# Side-chain preferences at an antibody interface with an actinomycete helix-two turn-helix protein

An aspartate in a loop stood out in an otherwise helical site on the target, an integration host factor-like helix-two turn-helix domain-containing protein from Actinomycetes. The binder was an antibody Fv, and each mutant was compared with its parent, the best design up to that point. All structures and effects on binding were computed, and none was measured.

Target sequence: MSIPTLSPEQLSAAREAATRARRARADLKARLRNGQISLGQALDEAAADDVLAHVKVVDLLKSLPRVGEKRAGEIMERLDIAPNRRLRGLGRHQAAGLRAEFPPTDK

Starting Fv: VH: EVQLVESGAEVKKPGSSVKVSCKASGGTSGNNHISWVRQAPGQGLEWMGRINIISGNTRYAQKFQGRVTITADESTSTAYMELSSLRSEDTAVYYCARLSFRLGPAALDYWGQGTTVTVSS VL: QSALTQPASVSGSLGQSVTISCTGTSSDLIKDNYVSWYQQHPGKAPNLMIYDTKRASGVSNRFSGSKSGNTASLTISGLQAEDEADYYCSSNINFKYVVFGGGTKLTVL

This is the structural model for those sequences.
């Protein structure tokens, strides 16, 4: 007796969902990198979409202009954010701290 | 420059289903969040749900949970709203609208022209 | 029965100001969420006027939005004939759900 494996249709659906998720997360990061949205707006959008909420905090920060691995790590350490933390796992105070580090550039 | 174009009017019988499309075009790349809002004759606006066209993530108003299905085709930038088990009180204009996060999560900044769905025997 | 209550109608004369209220059945529906205002002329789709307290692009400075406690307000100054329309408020609850008010018919006398 064996446990059934996923059908070809189930495997195809899982791959398509993974592809959509990767594209959605890449789109969010690209809009942040290009200045189309602020960090706060990206956090708001991730709060609305569970797929986007899986983005790592460090990866989102590194999408900002002039923010690399070192600067992202320093900010996260100062705000007591674990290195592998995802957006869905941000506490209210941590999210407020991130917004304060990168306020909107326009009024 | 952003434009939302909906499919044509529908006449349906009670108990059937209707599927309305909403194609987004124009503008710069940006938010891909489409909401569906209906308005019965002489009545107010009623939010039904929304989708992120890229991720496929959805949210539904509790009133429509179980009867509404919102889907999307990212390759054509098209969202779909399907309402099943239709009744006469589902007669309404069905709008799609883009939710913009540049303006805040509640800001529906561009609207389709509306699709009239009439449910009658 | 909306969770957001608006007066069914308001009226004002040309050149006057009117205020349309939008009150939540609980305080968190307005205070803790983004509120928007939409204008709808007969036979047309709604049009965004105010998001939170800011005017949408191209909207006359005669329109202003505010909120305090459990109430959001849309004020239209210098009433003109074209302001005659239906007005709806909305609240985006916790970034997840949208609720509309019942709508207010504005008549310009």
């Amino acid at each position: 007796m064996s446990i059934p494996t996923l059908s070809p249709e189930q495997l195809s659906a899982a791959r398509e969902a993974a592809t959509r998720a990767r594209r959605a997360r890449a789109d969010l990061k690209a809009r942040l990198r290009n200045g189309q949205i602020s960090l706060g707006q990206a956090l708001d959008e991730a709060a609305a979409d569970d797929v986007l909420a899986h983005v790592k905090v460090v990866d989102l920060l590194k999408s900002l202009p002039r923010v690399g691995e070192k600067r992202a790590g320093e900010i996260m350490e100062r705000l007591d954010i674990a290195p592998n933390r995802r957006l869905r796992g941000l506490g209210r105070h941590q999210a407020a701290g991130l917004r304060a580090e990168f306020p909107p550039t326009d009024k | 420059e952003v434009q939302l174009v909906e499919s044509g009017a529908e006449v349906k019988k009670p108990g059937s289903s209707v599927k309305v499309s909403c194609k987004a075009s124009g503008g710069t790349s940006g938010n891909n969040h489409i909401s569906w809002v209906r308005q019965a004759p002489g009545q107010g606006l009623e939010w039904m749900g929304r989708i992120n066209i890229i991720s496929g993530n959805t949210r539904y108003a509790q009133k429509f949970q179980g009867r509404v299905t919102i889907t999307a085709d990212e390759s054509t930038s098209t969202a779909y709203m399907e309402l099943s088990s239709l009744r006469s009180e589902d007669t309404a204009v069905y709008y799609c609208a883009r939710l913009s996060f540049r303006l805040g999560p509640a800001a529906l900044d561009y609207w389709g022209q509306g699709t009239t769905v009439t449910v009658s025997s | 029965q909306s969770a957001l209550t608006q007066p069914a109608s308001v009226s004002g004369s040309l050149g006057q100001s009117v205020t349309i209220s939008c009150t939540g059945t609980s305080s968190d529906l307005i205070k803790d969420n983004y509120v928007s205002w939409y204008q709808q002329h007969p036979g047309k789709a709604p049009n965004l006027m105010i998001y939170d307290t800011k005017r949408a692009s191209g909207v006359s400075n005669r329109f202003s939005g505010s909120k305090s406690g459990n109430t959001a307000s849309l004020t239209i100054s210098g009433l003109q004939a074209e302001d005659e329309a239906d007005y709806y408020c909305s609240s985006n609850i916790n970034f997840k759900y949208v609720v509309f008010g019942g709508g207010t018919k504005l008549t310009v006398l």

Binder residues are marked HC (heavy chain) or LC (light chain), and unmarked residues belong to the target. Numbering is sequential along each chain and follows no antibody scheme.

## 1. LC Lys96Asn

With LC Lys96Asn, the binder was predicted to hold the target far less firmly. The CDR-L3 lysine had donated a hydrogen bond to the backbone of Ala47, whereas the mutant could not be placed reliably. The shorter, uncharged asparagine may have been unable to reach that carbonyl. Lysine was retained.

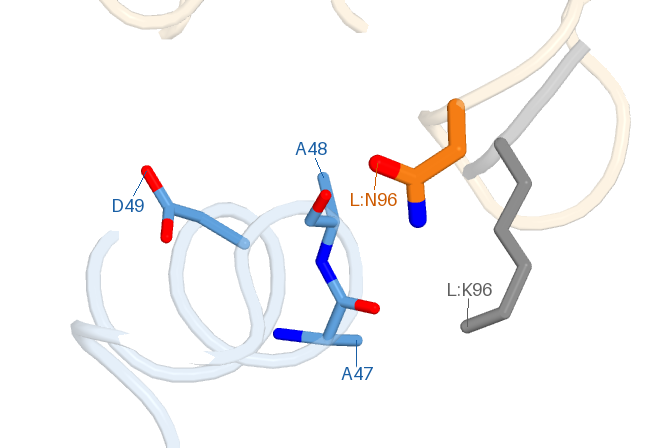
LC Lys96Asn is overlaid on the parent's pose, with the old side chain gray, the new one orange, and target Ala47, Ala48 and Asp49 blue. Dashes in these pictures mark polar contacts in a single prediction; a bond that most other predictions lack is treated as absent in the text.

## 2. HC Ile53Leu

The modelled complex bearing HC Ile53Leu was likely much looser than the parent's, and the substitution was dropped. This CDR-H2 isoleucine had hydrogen-bonded to Arg20 through its backbone, which leucine shares. The contact therefore did not explain why the mutant lacked a dependable binding orientation.

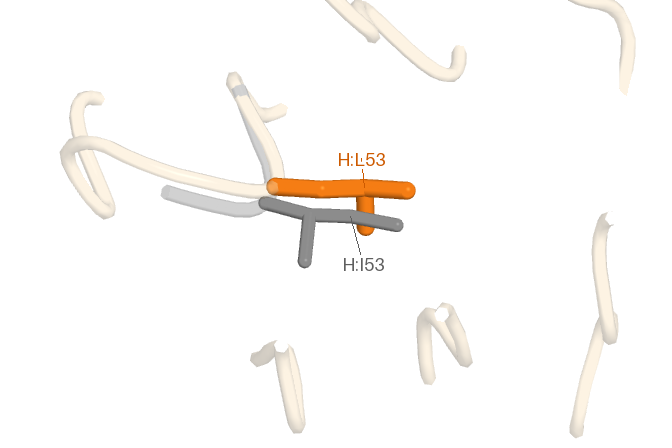
HC Ile53Leu is shown with no target residue near enough to draw.

## 3. HC Gly30Tyr

Upon HC Gly30Tyr substitution, the complex was expected to form less readily. Glycine in CDR-H1 had made no lasting contact, while tyrosine lay against Arg31 and Gln36. The added packing may have been outweighed by the cost of fitting a bulky ring into the loop. Glycine was kept.

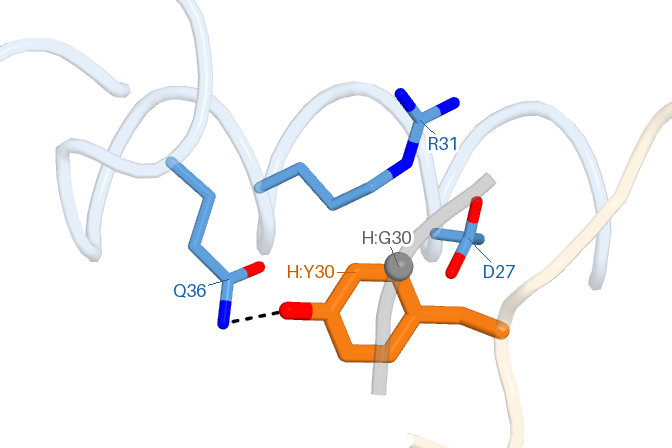
HC Gly30Tyr is shown near Asp27, Arg31 and Gln36, with the parent overlaid on the mutant's pose.

## 4. HC Ser29Thr and HC Ser55Asn

With HC Ser29Thr and HC Ser55Asn, the binder appeared in the model to bind far less tightly. In the parent, HC Ser29 hydrogen-bonded to Gln36, and HC Ser55 hydrogen-bonded to Asp49 while resting against Val51. The mutant gave no trustworthy arrangement and was discarded. Either larger side chain could have spoiled the geometry of a serine hydrogen bond.

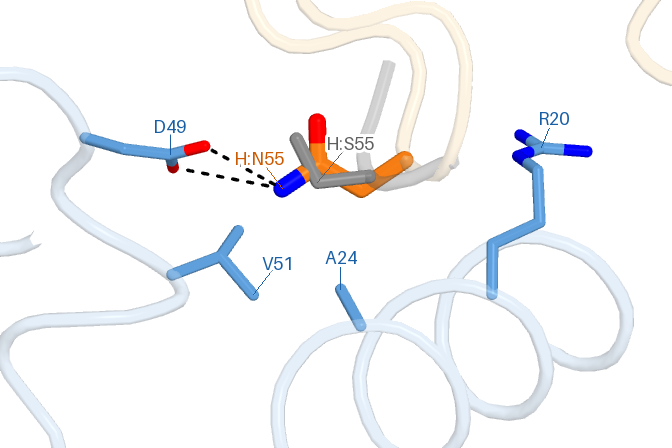
HC Ser55Asn is shown with Arg20, Ala24, Asp49 and Val51.

## 5. HC Asn57Arg

Binding after HC Asn57Arg was tentatively predicted to be greatly reduced. The CDR-H2 asparagine had packed against Asp49. Although arginine might seem suited to this acidic neighbourhood, no convincing complex emerged, perhaps because its length crowded the loop. The starting design remained the parent.

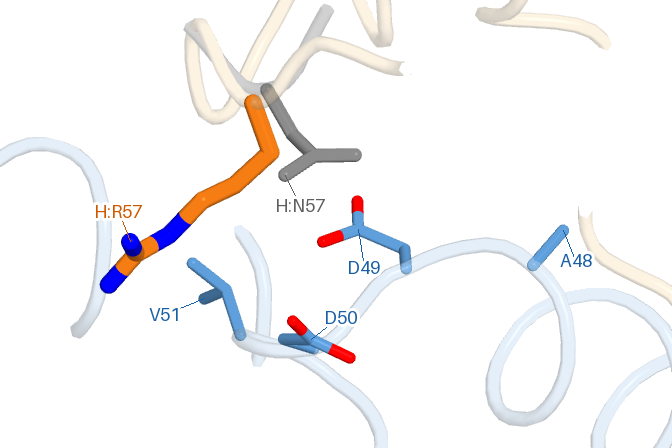
HC Asn57Arg is shown beside Ala48, Asp49, Asp50 and Val51.

## 6. HC His33Phe

With HC His33Phe, the binder was predicted to hold the target far more firmly, and it became the parent. The CDR-H1 histidine had hydrogen-bonded to Glu45 and packed against it. Phenylalanine gave up the hydrogen bond but spread across Glu45, Ala48 and Asp49. Even acidic residues offer nonpolar methylene groups, and these, with the alanine methyl, plausibly made a good seat for the ring.

Elsewhere, HC Phe101 gained packing against Gln41, HC Arg102 lost its backbone hydrogen bond to that residue, and HC Ile54 lost contact with Arg23 and Asp27.

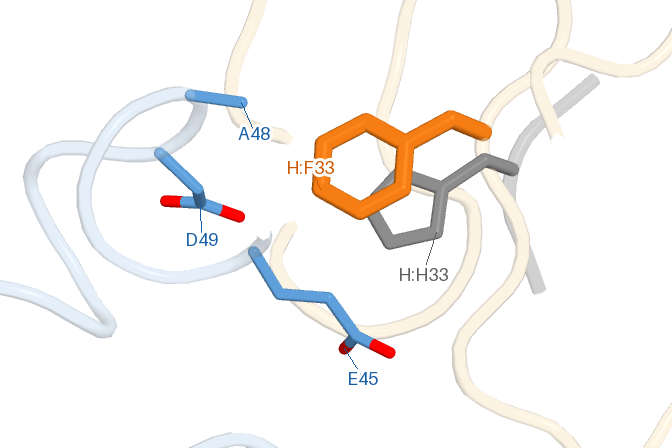
HC His33Phe is shown with Glu45, Ala48 and Asp49.

## 7. HC Phe33His and LC Phe95Gly

Upon introduction of HC Phe33His and LC Phe95Gly, the complex was expected to form much less readily. Histidine regained its bond to Glu45 but no longer covered Ala48 and Asp49, and the surrounding contacts reverted. In CDR-L3, phenylalanine had lain across Asp44, Ala47 and Ala48, whereas glycine only grazed the alanines. Undoing the previous gain could alone explain a large loss, leaving the share due to glycine uncertain. Neither substitution was kept.

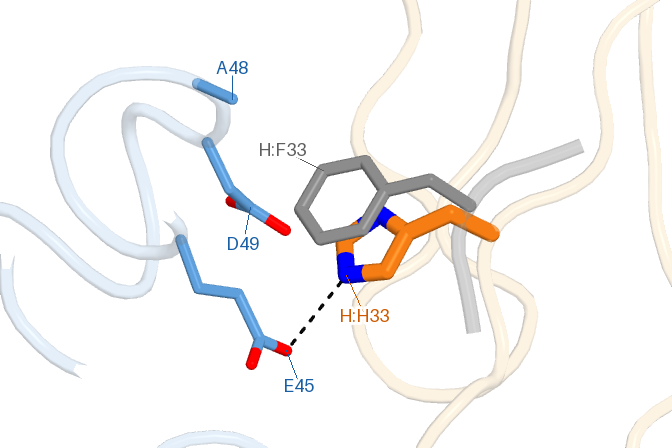
HC Phe33His is shown beside Glu45, Ala48 and Asp49.

## 8. HC Phe33Asn and HC Arg50Asn

With HC Phe33Asn and HC Arg50Asn, the modelled binder appeared to bind much less tightly. Neither asparagine engaged the target consistently, so both the ring's packing and a hydrogen bond from the CDR-H2 arginine to the Ala48 backbone were lost. HC Phe101 also left Gln41. A new hydrogen bond from HC Asn32 to Asp27 and renewed packing of HC Ile54 against Arg23 and Asp27 apparently did not compensate. The parent stood.

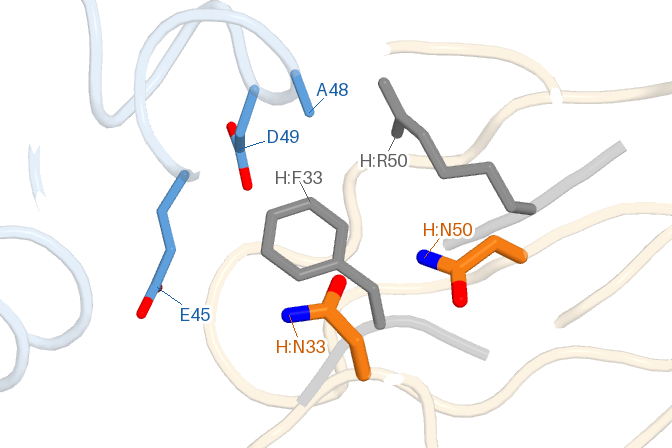
HC Phe33Asn and HC Arg50Asn are shown with Glu45, Ala48 and Asp49.

## 9. HC Ser55Trp and LC Phe95Leu

After HC Ser55Trp and LC Phe95Leu, the tentative prediction was sharply reduced binding, and the pair was rejected. Tryptophan removed the hydroxyl bonded to Asp49 and added bulk near Val51, while leucine replaced the ring over Asp44, Ala47 and Ala48. Crowding by tryptophan was plausible, but there was no reliable structure and the effects could not be separated.

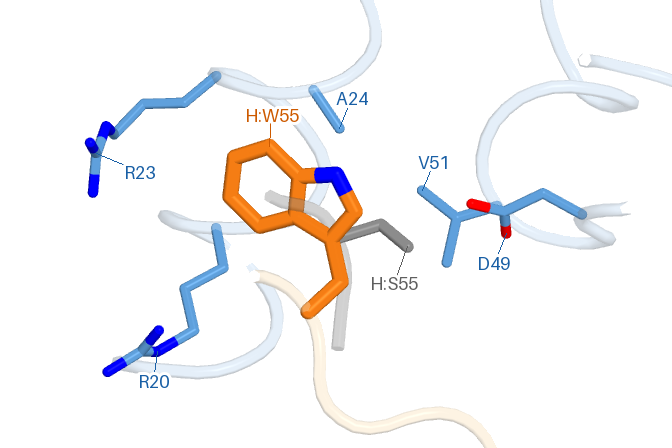
HC Ser55Trp is shown among Arg20, Arg23, Ala24, Asp49 and Val51.

## 10. HC Arg50Met and HC Asn52Gln

With HC Arg50Met and HC Asn52Gln, the binder was computed to hold the target far less firmly. The original CDR-H2 residues had hydrogen-bonded to the Ala48 backbone and to Asp49, respectively, while the mutant's placement was uncertain. Methionine has no side-chain donor and glutamine carries its amide farther out, so either bond may have failed. The parent was retained.

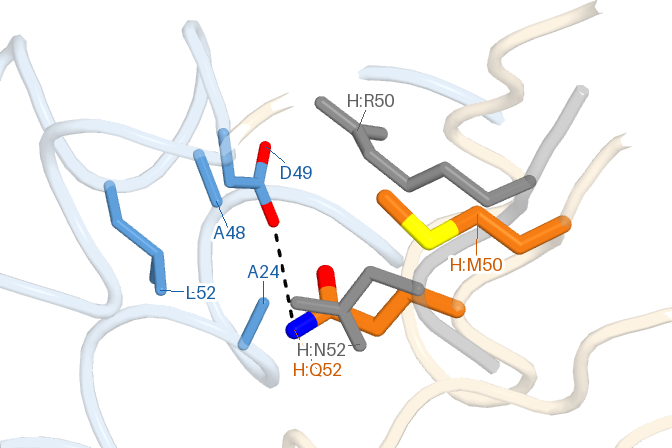
HC Arg50Met and HC Asn52Gln are shown with Ala24, Ala48, Asp49 and Leu52.

## 11. HC Ile54Leu and LC Phe95Leu

The predicted complex bearing HC Ile54Leu and LC Phe95Leu was likely tighter than the parent's, and both substitutions were carried forward. In CDR-H2, HC Leu54 preserved the hydrogen bond from its backbone to Arg20 and the packing against Ala24, and it also reached Asp27, perhaps because leucine branches farther from the main chain. LC Leu95 kept Asp44 and Ala47 but relinquished Ala48.

Neither substitution could be credited alone. The tolerance of LC Leu95 here did suggest that tryptophan had been the main liability in mutant 9.

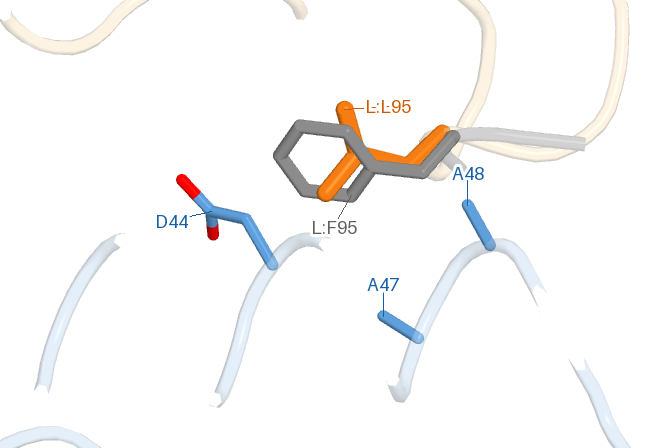
LC Phe95Leu is shown with Asp44, Ala47 and Ala48.

## 12. HC Phe33His

Upon HC Phe33His substitution, the complex was predicted to form far less readily, so phenylalanine stayed. Histidine offered only a hydrogen bond to Glu45 in place of packing across Glu45, Ala48 and Asp49, and HC Phe101 again lost Gln41. This isolated reversal supported the inference that broad packing was worth more here than a polar bond.

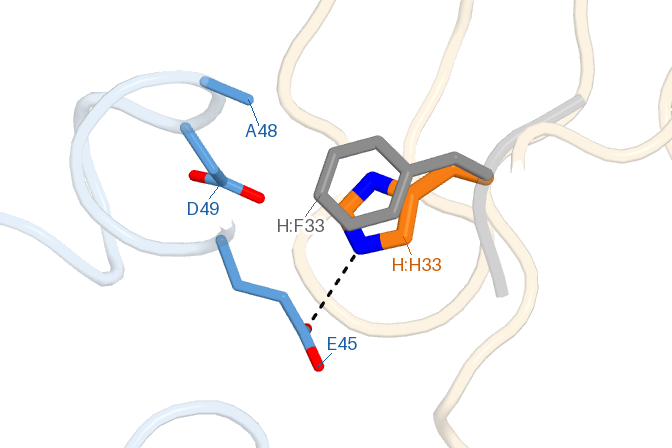
HC Phe33His is shown next to Glu45, Ala48 and Asp49.

## 13. HC Gly30Ser and HC Leu103Tyr

With HC Gly30Ser and HC Leu103Tyr, the binder appeared by computation to bind about as tightly as before. Glycine had only brushed Arg31, and serine made no persistent contact. Neither leucine nor tyrosine at the CDR-H3 position engaged the target steadily, so there was probably little to gain or lose. The parent was kept.

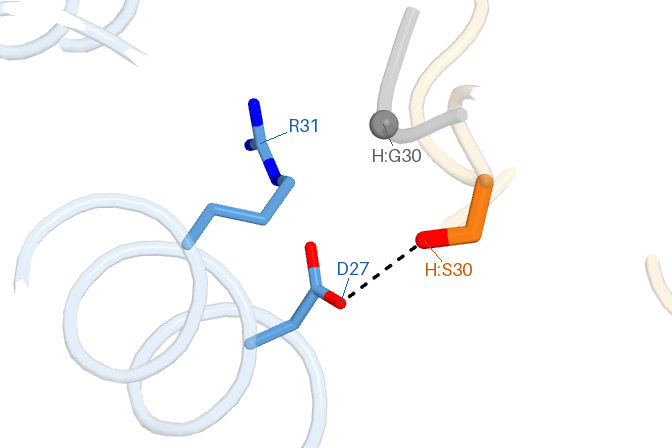
HC Gly30Ser is shown near Asp27 and Arg31.

## 14. HC Arg102Tyr

Predicted binding after HC Arg102Tyr was, tentatively, about unchanged. The CDR-H3 arginine had made only glancing contact with Gln41, whereas tyrosine packed against Ile37 and hydrogen-bonded to Gln41 through its backbone. HC Phe101 traded its packing against Gln41 for a backbone hydrogen bond. The contacts did not reveal why these additions brought no benefit, and arginine remained.

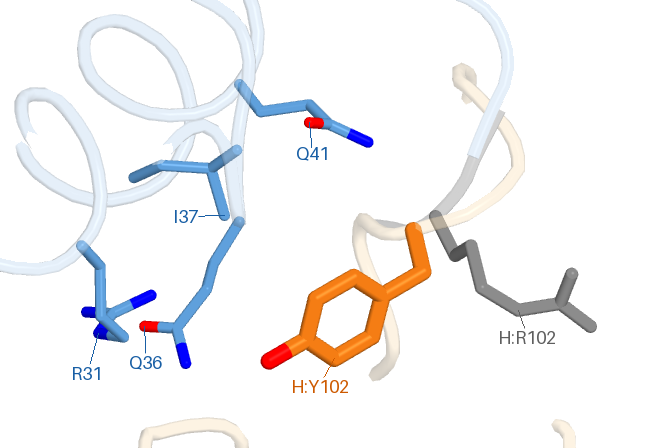
HC Arg102Tyr is shown with Arg31, Gln36, Ile37 and Gln41.

## 15. LC Lys54Asn

With LC Lys54Asn, the binder was expected to hold the target about as firmly as the parent did. Neither residue at this CDR-L2 position made sustained contact, which probably explained why removing the charge mattered little. The substitution was not adopted.

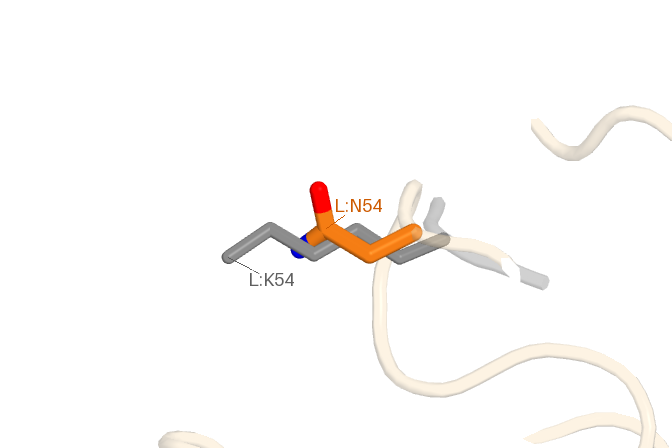
LC Lys54Asn is shown with no target residue within drawing range.

## The resulting design and the preferences of the site

The best design carried HC His33Phe, HC Ile54Leu and LC Phe95Leu. It was predicted to bind far better than the starting Fv, through a confidently modelled interface.

Final Fv: VH: EVQLVESGAEVKKPGSSVKVSCKASGGTSGNNFISWVRQAPGQGLEWMGRINILSGNTRYAQKFQGRVTITADESTSTAYMELSSLRSEDTAVYYCARLSFRLGPAALDYWGQGTTVTVSS VL: QSALTQPASVSGSLGQSVTISCTGTSSDLIKDNYVSWYQQHPGKAPNLMIYDTKRASGVSNRFSGSKSGNTASLTISGLQAEDEADYYCSSNINLKYVVFGGGTKLTVL

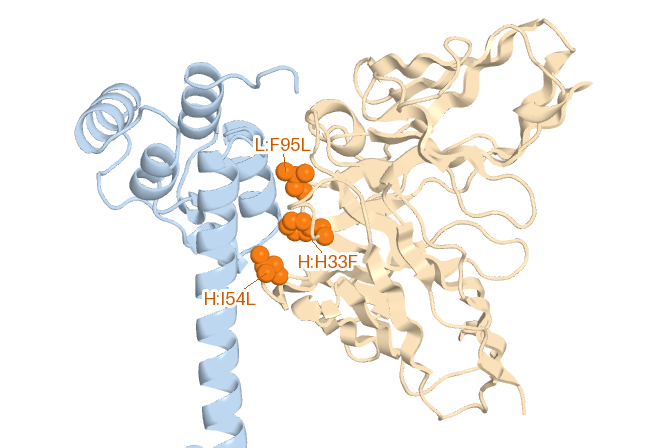
The final complex is shown with the target pale blue, the binder pale orange, and side chains that differ from the start as orange spheres.

The predictions favored nonpolar cover over the stretch from Asp44 to Asp49. The clearest preference was for HC Phe33 over histidine, with HC Phe101 and LC Leu95 extending that cover and HC Leu54 packing against Ala24 and Asp27.

Around Asp49 they favored the compact polar residues HC Asn52, HC Ser55 and HC Asn57, alongside the long donors HC Arg50 and LC Lys96, which reached the backbones of Ala48 and Ala47. Several of these preferences rested only on paired substitutions. Salt bridges from HC Arg59 to Asp50 and from HC Glu74 to Arg23 persisted but, like HC Phe101, were never tested.

The predictions argued against enlarging the polar residues around Asp49, shortening the long donors, exchanging HC Ile53 for leucine, or putting tyrosine in place of HC Gly30. Overall, they favored a binder that covered the nonpolar parts of this acidic surface while preserving a close polar fit to its loop aspartate.